Designing a minibinder for a CopG domain protein

The starting design is a helical minibinder of 90 residues that lies against a ribbon-helix-helix protein CopG domain-containing protein.

Target: MSEVTFTFRVDEALKNQFATAAKKRDRTGAQLLRDFMREFVRQQEEAAEHDAWFRRQVQIGLDSANAGNLIPAAEVEARFAAKRAATRRRLDASAE

Starting binder: SLIEKAEELAKEAGGDPKALLEVFKEIMKEAKNVEEAVEALKRFAEILKNYYPSIGEELRIYAEMLKDDPEENIKPLFNYMQQALEAAAQ

The predicted pose of the binder on its target:
């Protein structure tokens, strides 16, 4: 419900440079800091959701493999050979 | 770190393909996210190449594919590693 202040120490020259840069864009330093804080929090929440999704997908893959519910190697090769070849070429180019 | 745990588990497995398969599964289970899994799998692939060069190289490729598109590549990764290391055990 309420607003609070968030206070921290910062070099005086940096504070002045930040305020001047913000003004050139018709913004206040406070507006930019609030935008950063909202975006940072949103990004942390999004990452946590993706991590949870990853762990669920891994558990599905583990359960399927342990149960013997596998796609035959030849079928996997047919579906992914081009993707694997393209990936290999990119990695080889990056390495040397 | 998961990379260090992967190294320890792989050392304990040696060239035993069934033990190496369990190392792969443990890495995937312990990883918190895609990036952690990918880094540990790349390190594991380097060690795996000492025993099974082709399987190690394919794991390296799969780890990169996982980095790019985990949704499509998690299940194929499990399929490949299970089948390849079971075949090596025969």
């Amino acid at each position: 419900m309420s607003e609070v202040t968030f206070t921290f120490r910062v070099d005086e020259a940096l504070k002045n440079q930040f305020a001047t840069a913000a003004k050139k864009r018709d913004r206040t330093g406070a507006q930019l800091l609030r935008d950063f804080m909202r975006e940072f929090v949103r990004q942390q929440e999004e990452a946590a959701e993706h991590d949870a999704w990853f762990r669920r997908q891994v558990q599905i893959g583990l359960d399927s493999a342990n149960a013997g519910n596998l796609i035959p190697a030849a079928e996997v090769e047919a579906r992914f050979a081009a993707k694997r070849a393209a990936t290999r070429r990119r990695l080889d180019a990056s390495a040397e | 770190s998961l990379i260090e745990k992967a190294e320890e588990l792989a050392k304990e497995a040696g060239g035993d393909p069934k033990a190496l398969l369990e190392v792969f599964k443990e890495i995937m289970k312990e990883a918190k996210n895609v990036e952690e899994a990918v880094e540990a799998l790349k390190r594991f692939a380097e060690i795996l190449k000492n025993y099974y060069p082709s399987i190690g190289e394919e794991l390296r490729i799969y780890a990169e594919m996982l980095k790019d598109d985990p949704e499509e590549n998690i299940k194929p990764l499990f399929n490949y590693m299970q089948q390849a290391l079971e075949a090596a055990a025969q």

Binder helices 2 and 3 meet the target around F54, V58 and L62. Helix 5 runs from there to the target loop at L70 to P72, while helix 4 faces the arginine-rich target helix carrying R84, R88 and R90.

Nothing here was tested at the bench: the structures and all effects on binding are computed. Mutations are always in the binder, and each candidate is built on and compared with the current lead, initially the starting design.

1. What does M28Q+A31G+N33H+K75A do? Predicted affinity is far lower. The model cannot place this binder reliably, so its contacts are unknown. M28 had rested on target V58, and a polar glutamine may suit that greasy spot poorly, but any of the mutations could be responsible.

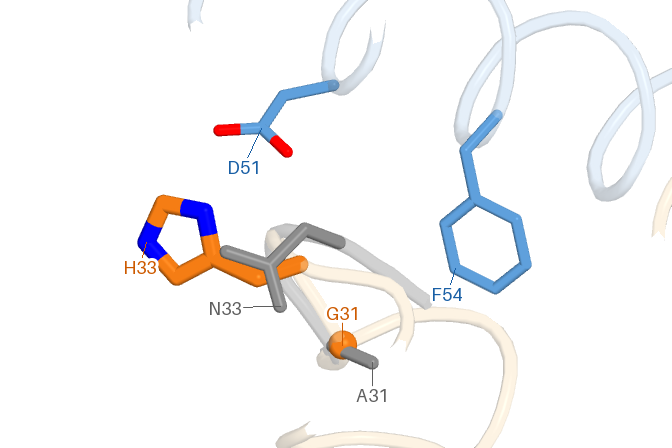
N33H and A31G near target D51 and F54, with old side chains gray, new ones orange and target residues blue. Only one of the repeated predictions is pictured each time, with dashes for its possible hydrogen bonds; the description keeps to bonds found in a majority of the models.

2. How does A31F+E72W fare? The pair is predicted to be harmful. F31 settles against target F54, which alanine only grazed, while W72 merely brushes target F80. The added aromatic contact brings no net benefit, and the contacts leave the decline unexplained.

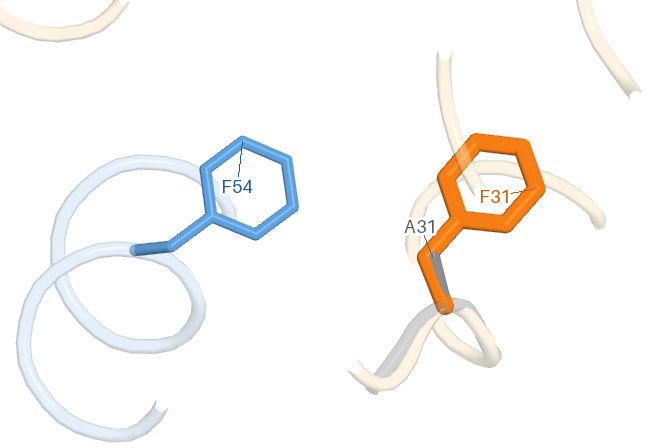
A31F beside target F54.

3. What about N33M+E72R? Predicted affinity is lower. N33 lay against target D51, whereas methionine hardly reaches it, and R72 stays at the fringe near target F80. A greasy residue may be a poor neighbor for aspartate, though neither mutation is tested alone.

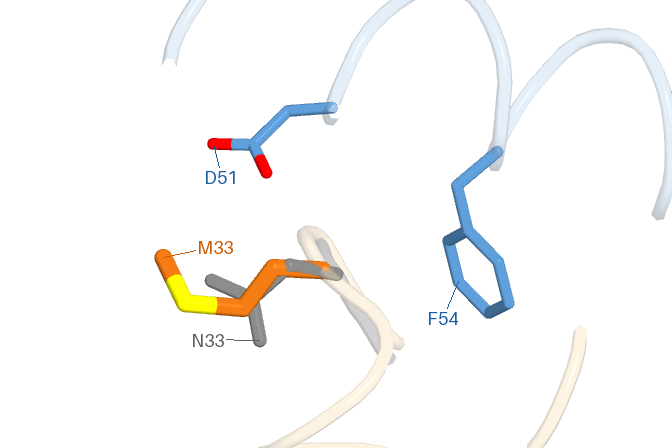
N33M with target D51 and F54.

4. What follows from K29R+V34R+E57A+E64P? The set is predicted to be harmful. R34 still meets target F54, but R29 loosens from target L62. A57 gives up the salt bridge to target R88, and P64 leaves target T87, R90 and L91. Proline probably distorts helix 4, whose R60 also loses its salt bridge to target D92.

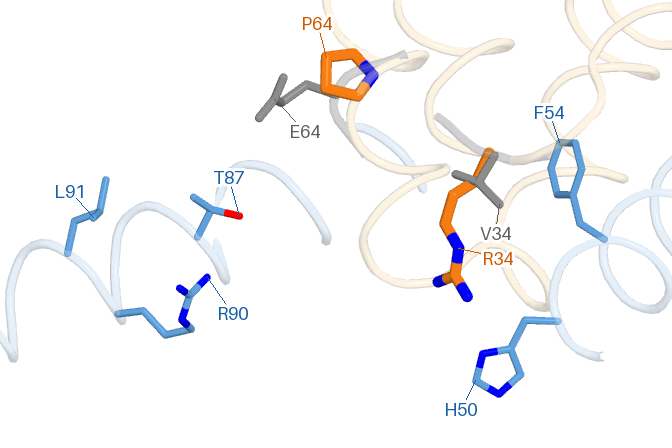
E64P and V34R with target F54, T87, R90 and L91.

5. Does I61V+E64N make a difference? It is predicted to be harmless, with no clear gain, so the current lead stays. The smaller valine still fits against target R84, T87 and R88. N64 keeps contact with target L91 but forms no salt bridge to R90, suggesting that this charge pair is dispensable here.

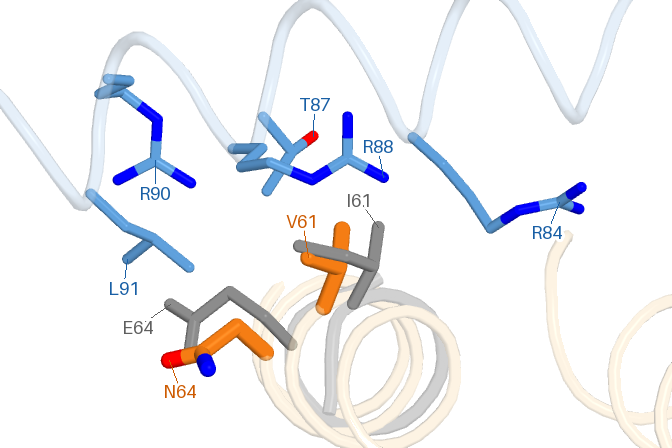
I61V and E64N facing target R84, T87, R88, R90 and L91.

6. And N33S+E58D? Predicted affinity is about the same, and the pair is not kept. Both side chains get shorter: S33 draws back from target D51, and D58 loses the salt bridges to target R84 and R88. Those contacts apparently contribute little, perhaps because water competes for such polar partners.

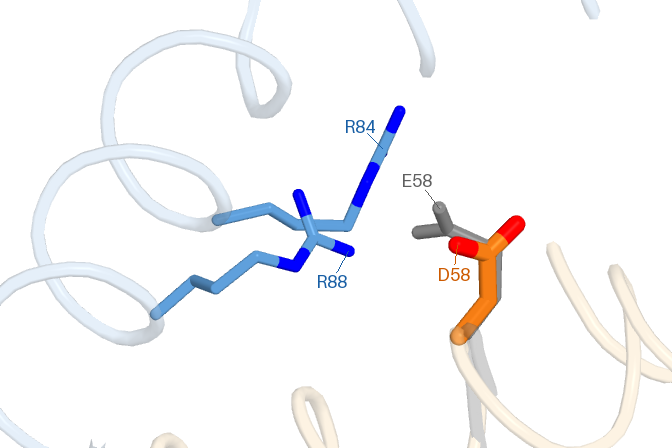
E58D opposite target R84 and R88.

7. What happens with N79S+Q83H? Predicted affinity is higher, and this candidate becomes the current lead. S79 stays against target L70 and I71 and adds a hydrogen bond to the I71 backbone. H83 preserves glutamine's hydrogen bonds to the backbone of target I71 and A73, while trading contact with P72 for L70. Binder Y62 and M65 also shift from target R84 to F80. A closer fit to the loop is plausible, though the mutations share the credit.

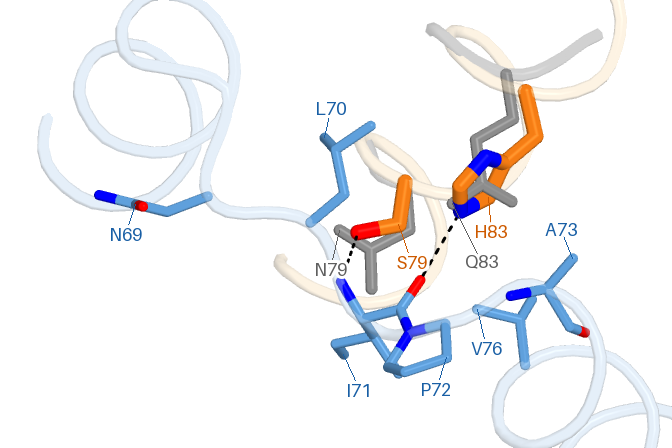
Q83H and N79S along target L70, I71, P72 and A73.

8. Where does A31L+H83M leave the design? Its predicted affinity is lower. L31 gains contact with target F54, but M83 keeps only target A73, losing L70 and the backbone hydrogen bonds. Methionine lacks the polar groups of histidine or glutamine, a likely reason for the decline.

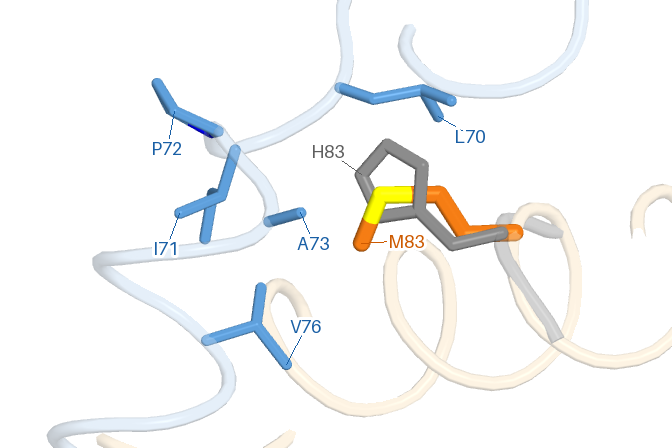
H83M beside target L70, I71 and A73.

9. What comes of K32Q+N33S+E58D+E72K? The combination is predicted to be helpful and becomes the current lead. Q32 keeps its backbone hydrogen bond to target R55 and adds another through its side chain, while removing a positive charge near that arginine. S33 eases off target D51, D58 retains a salt bridge only to target R84, and K72 gives up the one to target K83. Binder N73 now reaches target F80. Since N33S+E58D was neutral earlier, K32Q or E72K may be responsible.

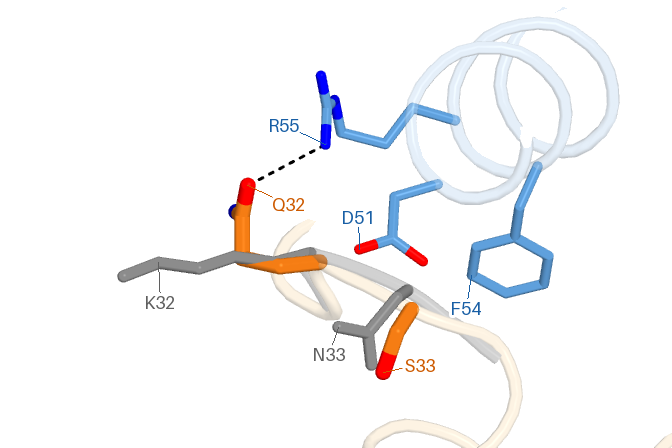
K32Q and N33S near target D51, F54 and R55.

10. How does D58L+E71D compare? Predicted affinity is essentially unchanged, and the current lead stands. Leucine forfeits the salt bridge to target R84, while D71 rests on target W53 as glutamate did. Binder E57 picks up a salt bridge to target R88, which may compensate.

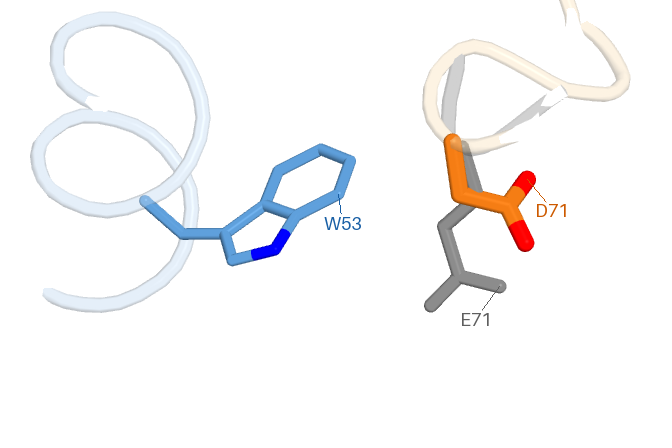
E71D against target W53.

11. What is the effect of K29Q+R60K+L77V+Q82M? Predicted affinity comes out lower. Q29 holds on to target L62 and M82 adds target A65 to L70, but V77 slips away from target F80. K60 hardly reaches target L91 and loses the salt bridge to D92. Arginine's longer reach may matter there, although the mutations cannot be separated.

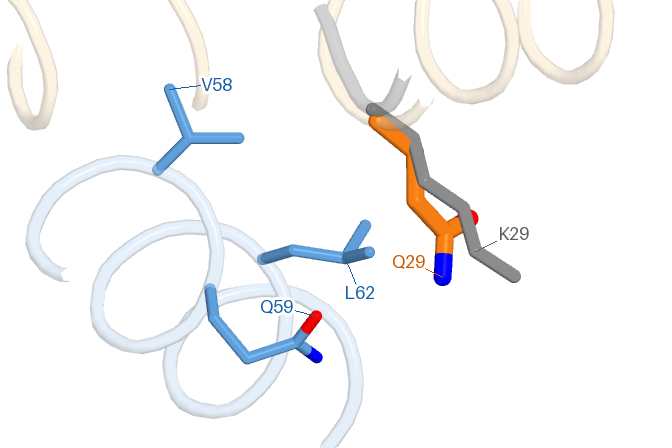
K29Q near target V58, Q59 and L62.

12. How does the binder respond to N73I+S79N? The pair is predicted to be harmful. I73 still touches target F80, and the restored N79 keeps the backbone hydrogen bond to target I71 while adding contact with V76. Binder Y62 loses target F80 and its hydrogen bond to R84, so the cost may be indirect.

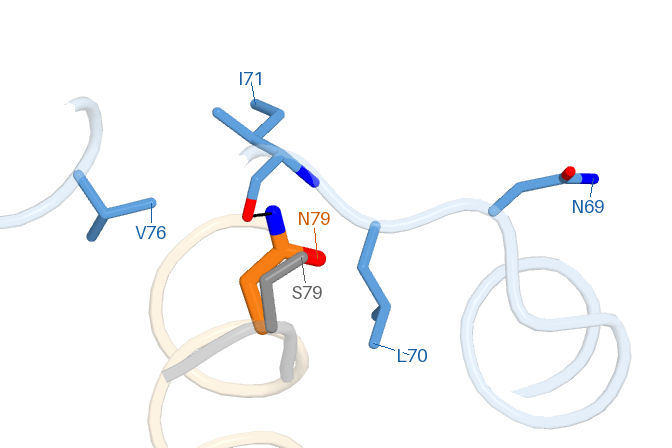
S79N with target L70, I71 and V76.

13. What does S33D+L77F bring? Predicted affinity is lower. D33 presses against target D51, where serine made only glancing contact, and the like charges probably repel. The larger F77 gets no better hold on target F80 than leucine had, and binder N73 loses its contact there.

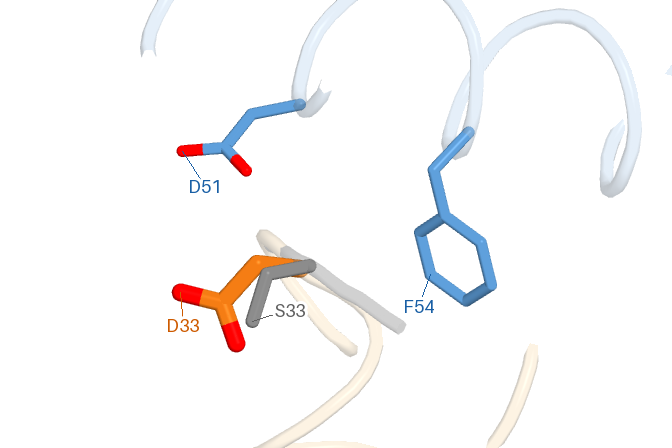
S33D next to target D51 and F54.

14. How does A31E+E64D turn out? It is predicted to be harmful. E31 remains peripheral to target F54 and R55, while D64 loses target T87, L91 and the salt bridge to R90. Binder R60 also leaves target L91 and D92. As the similarly short N64 was tolerated, this wider loosening seems a better explanation than length alone.

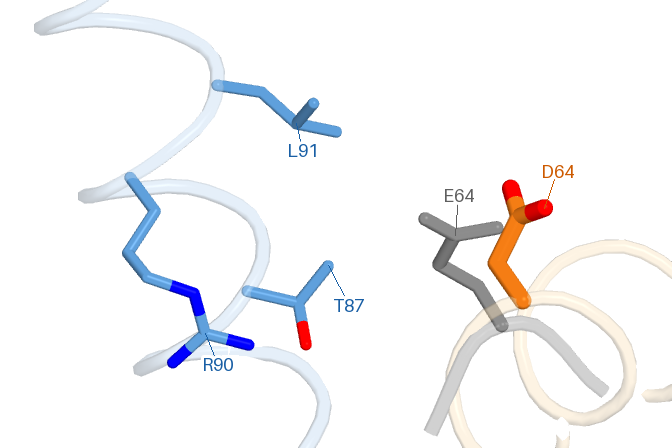
E64D opposite target T87, R90 and L91.

15. What results from Q32K+S79Q? Predicted affinity is lower than the current lead's. K32 loses the hydrogen bonds to target R55 and returns a positive charge to its vicinity. Q79 bonds to the backbone of target N69 and I71 but no longer nestles against I71. The result fits a preference for glutamine at 32, serine at 79, or both.

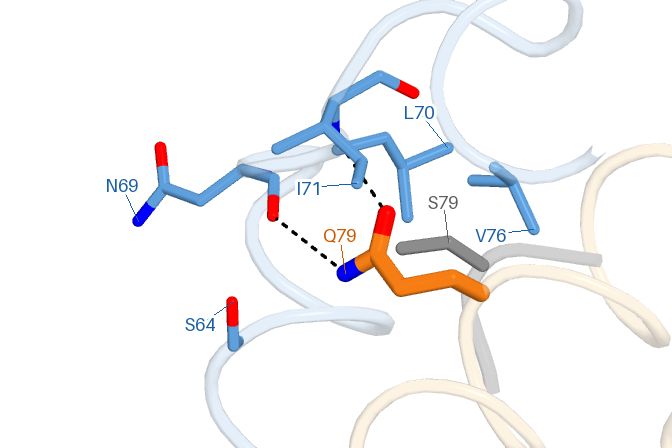
S79Q with target N69, L70 and I71.

16. What does I61Q+E64D+M65Q+F78M change? The set is predicted to be harmful. Q61 only grazes target R84, D64 detaches, and Q65 exchanges target F80 and T87 for K83. M78 keeps target V58, G61 and L62 but loses A65. Salt bridges to target R90 and D92 disappear too, suggesting that helix 4 needs its nonpolar side chains to stay seated.

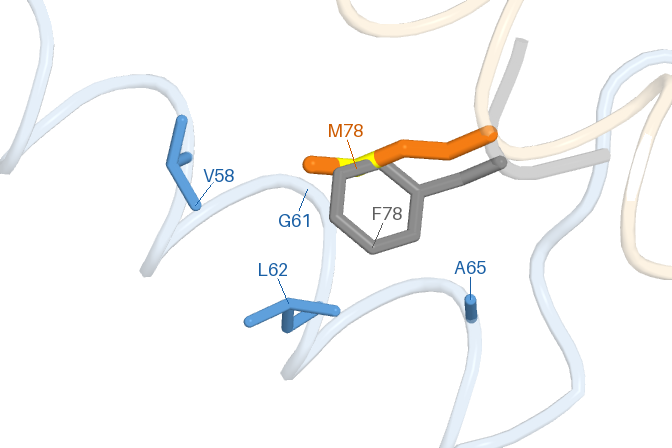
F78M over target V58, G61, L62 and A65.

17. What about I61L+D68E+P76L+S79R? Predicted affinity is far lower, and no dependable bound structure emerges. P76 had sat against target I71, R79 and F80, with S79 beside the target loop. Larger residues might crowd that region, but the mutations in helix 4 could also contribute.

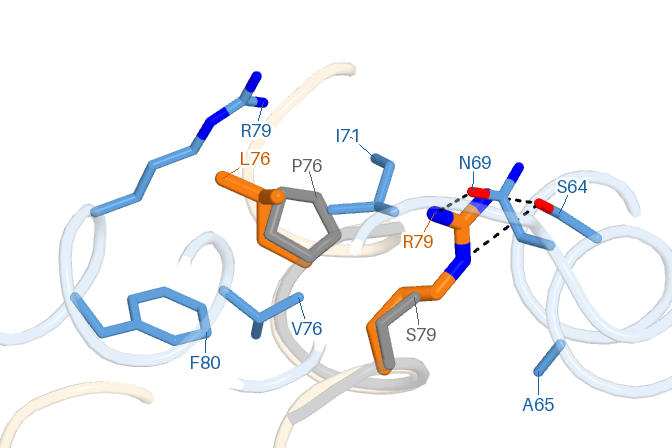
S79R and P76L near target I71, V76, R79 and F80.

18. How does K29R+I61V+L77S+H83S perform? It is predicted to be harmful. R29 and V61 preserve their predecessors' contacts, while S77 loses a faint touch on target F80. S83 appears too short to reach target L70 or bond to the backbone of I71 and A73. That is a likely cost, alongside binder R60 parting from target L91 and D92.

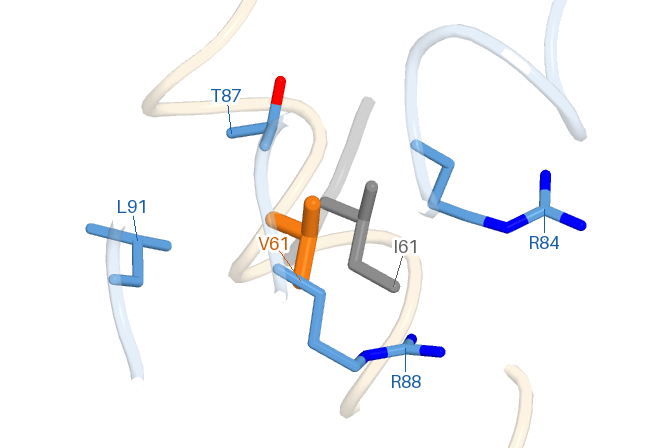
I61V against target R84, T87 and R88.

The best design is candidate 9, which carries K32Q+N33S+E58D+E72K+N79S+Q83H. Its predicted affinity is far higher than the starting design's, and its interface is modelled with confidence.

Final binder: SLIEKAEELAKEAGGDPKALLEVFKEIMKEAQSVEEAVEALKRFAEILKNYYPSIGEDLRIYAEMLKDDPEKNIKPLFSYMQHALEAAAQ

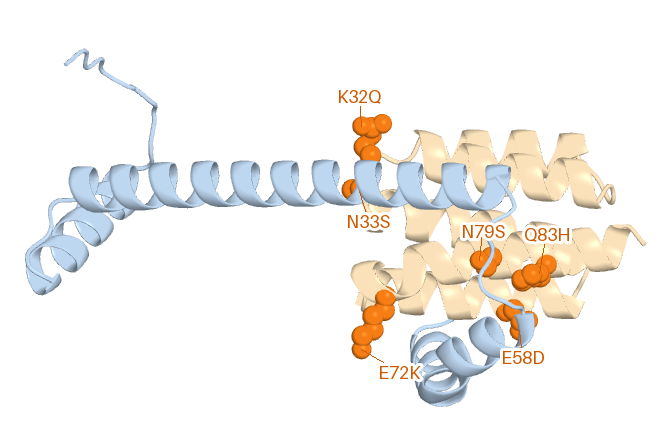
The final complex, with the target pale blue, the binder pale orange and side chains that differ from the start as orange spheres.

What does this target want from a binder? The predictions favor nonpolar cover along its helices: binder M28, V34, A37, I74 and F78 over target F54, V58 and L62, and binder Y62, M65 and P76 around target F80. Binder position 61 suits isoleucine or valine against target R84, T87 and R88.

The favored polar contacts come from a small serine at binder position 79 and histidine at 83, both bonding to the backbone around target I71, and from glutamine at 32 beside target R55. Binder R60, spanning target L91 and D92, looks worth preserving, whereas the salt bridges from positions 58 and 64 appear more negotiable.

The predictions discourage an acid at binder position 33, bulk at 31, 76 or 79, proline or aspartate at 64, glutamine at 61 or 65, and a side chain at 83 that cannot bond to the target backbone. Every mutation was tried in combination, so these preferences remain inferences.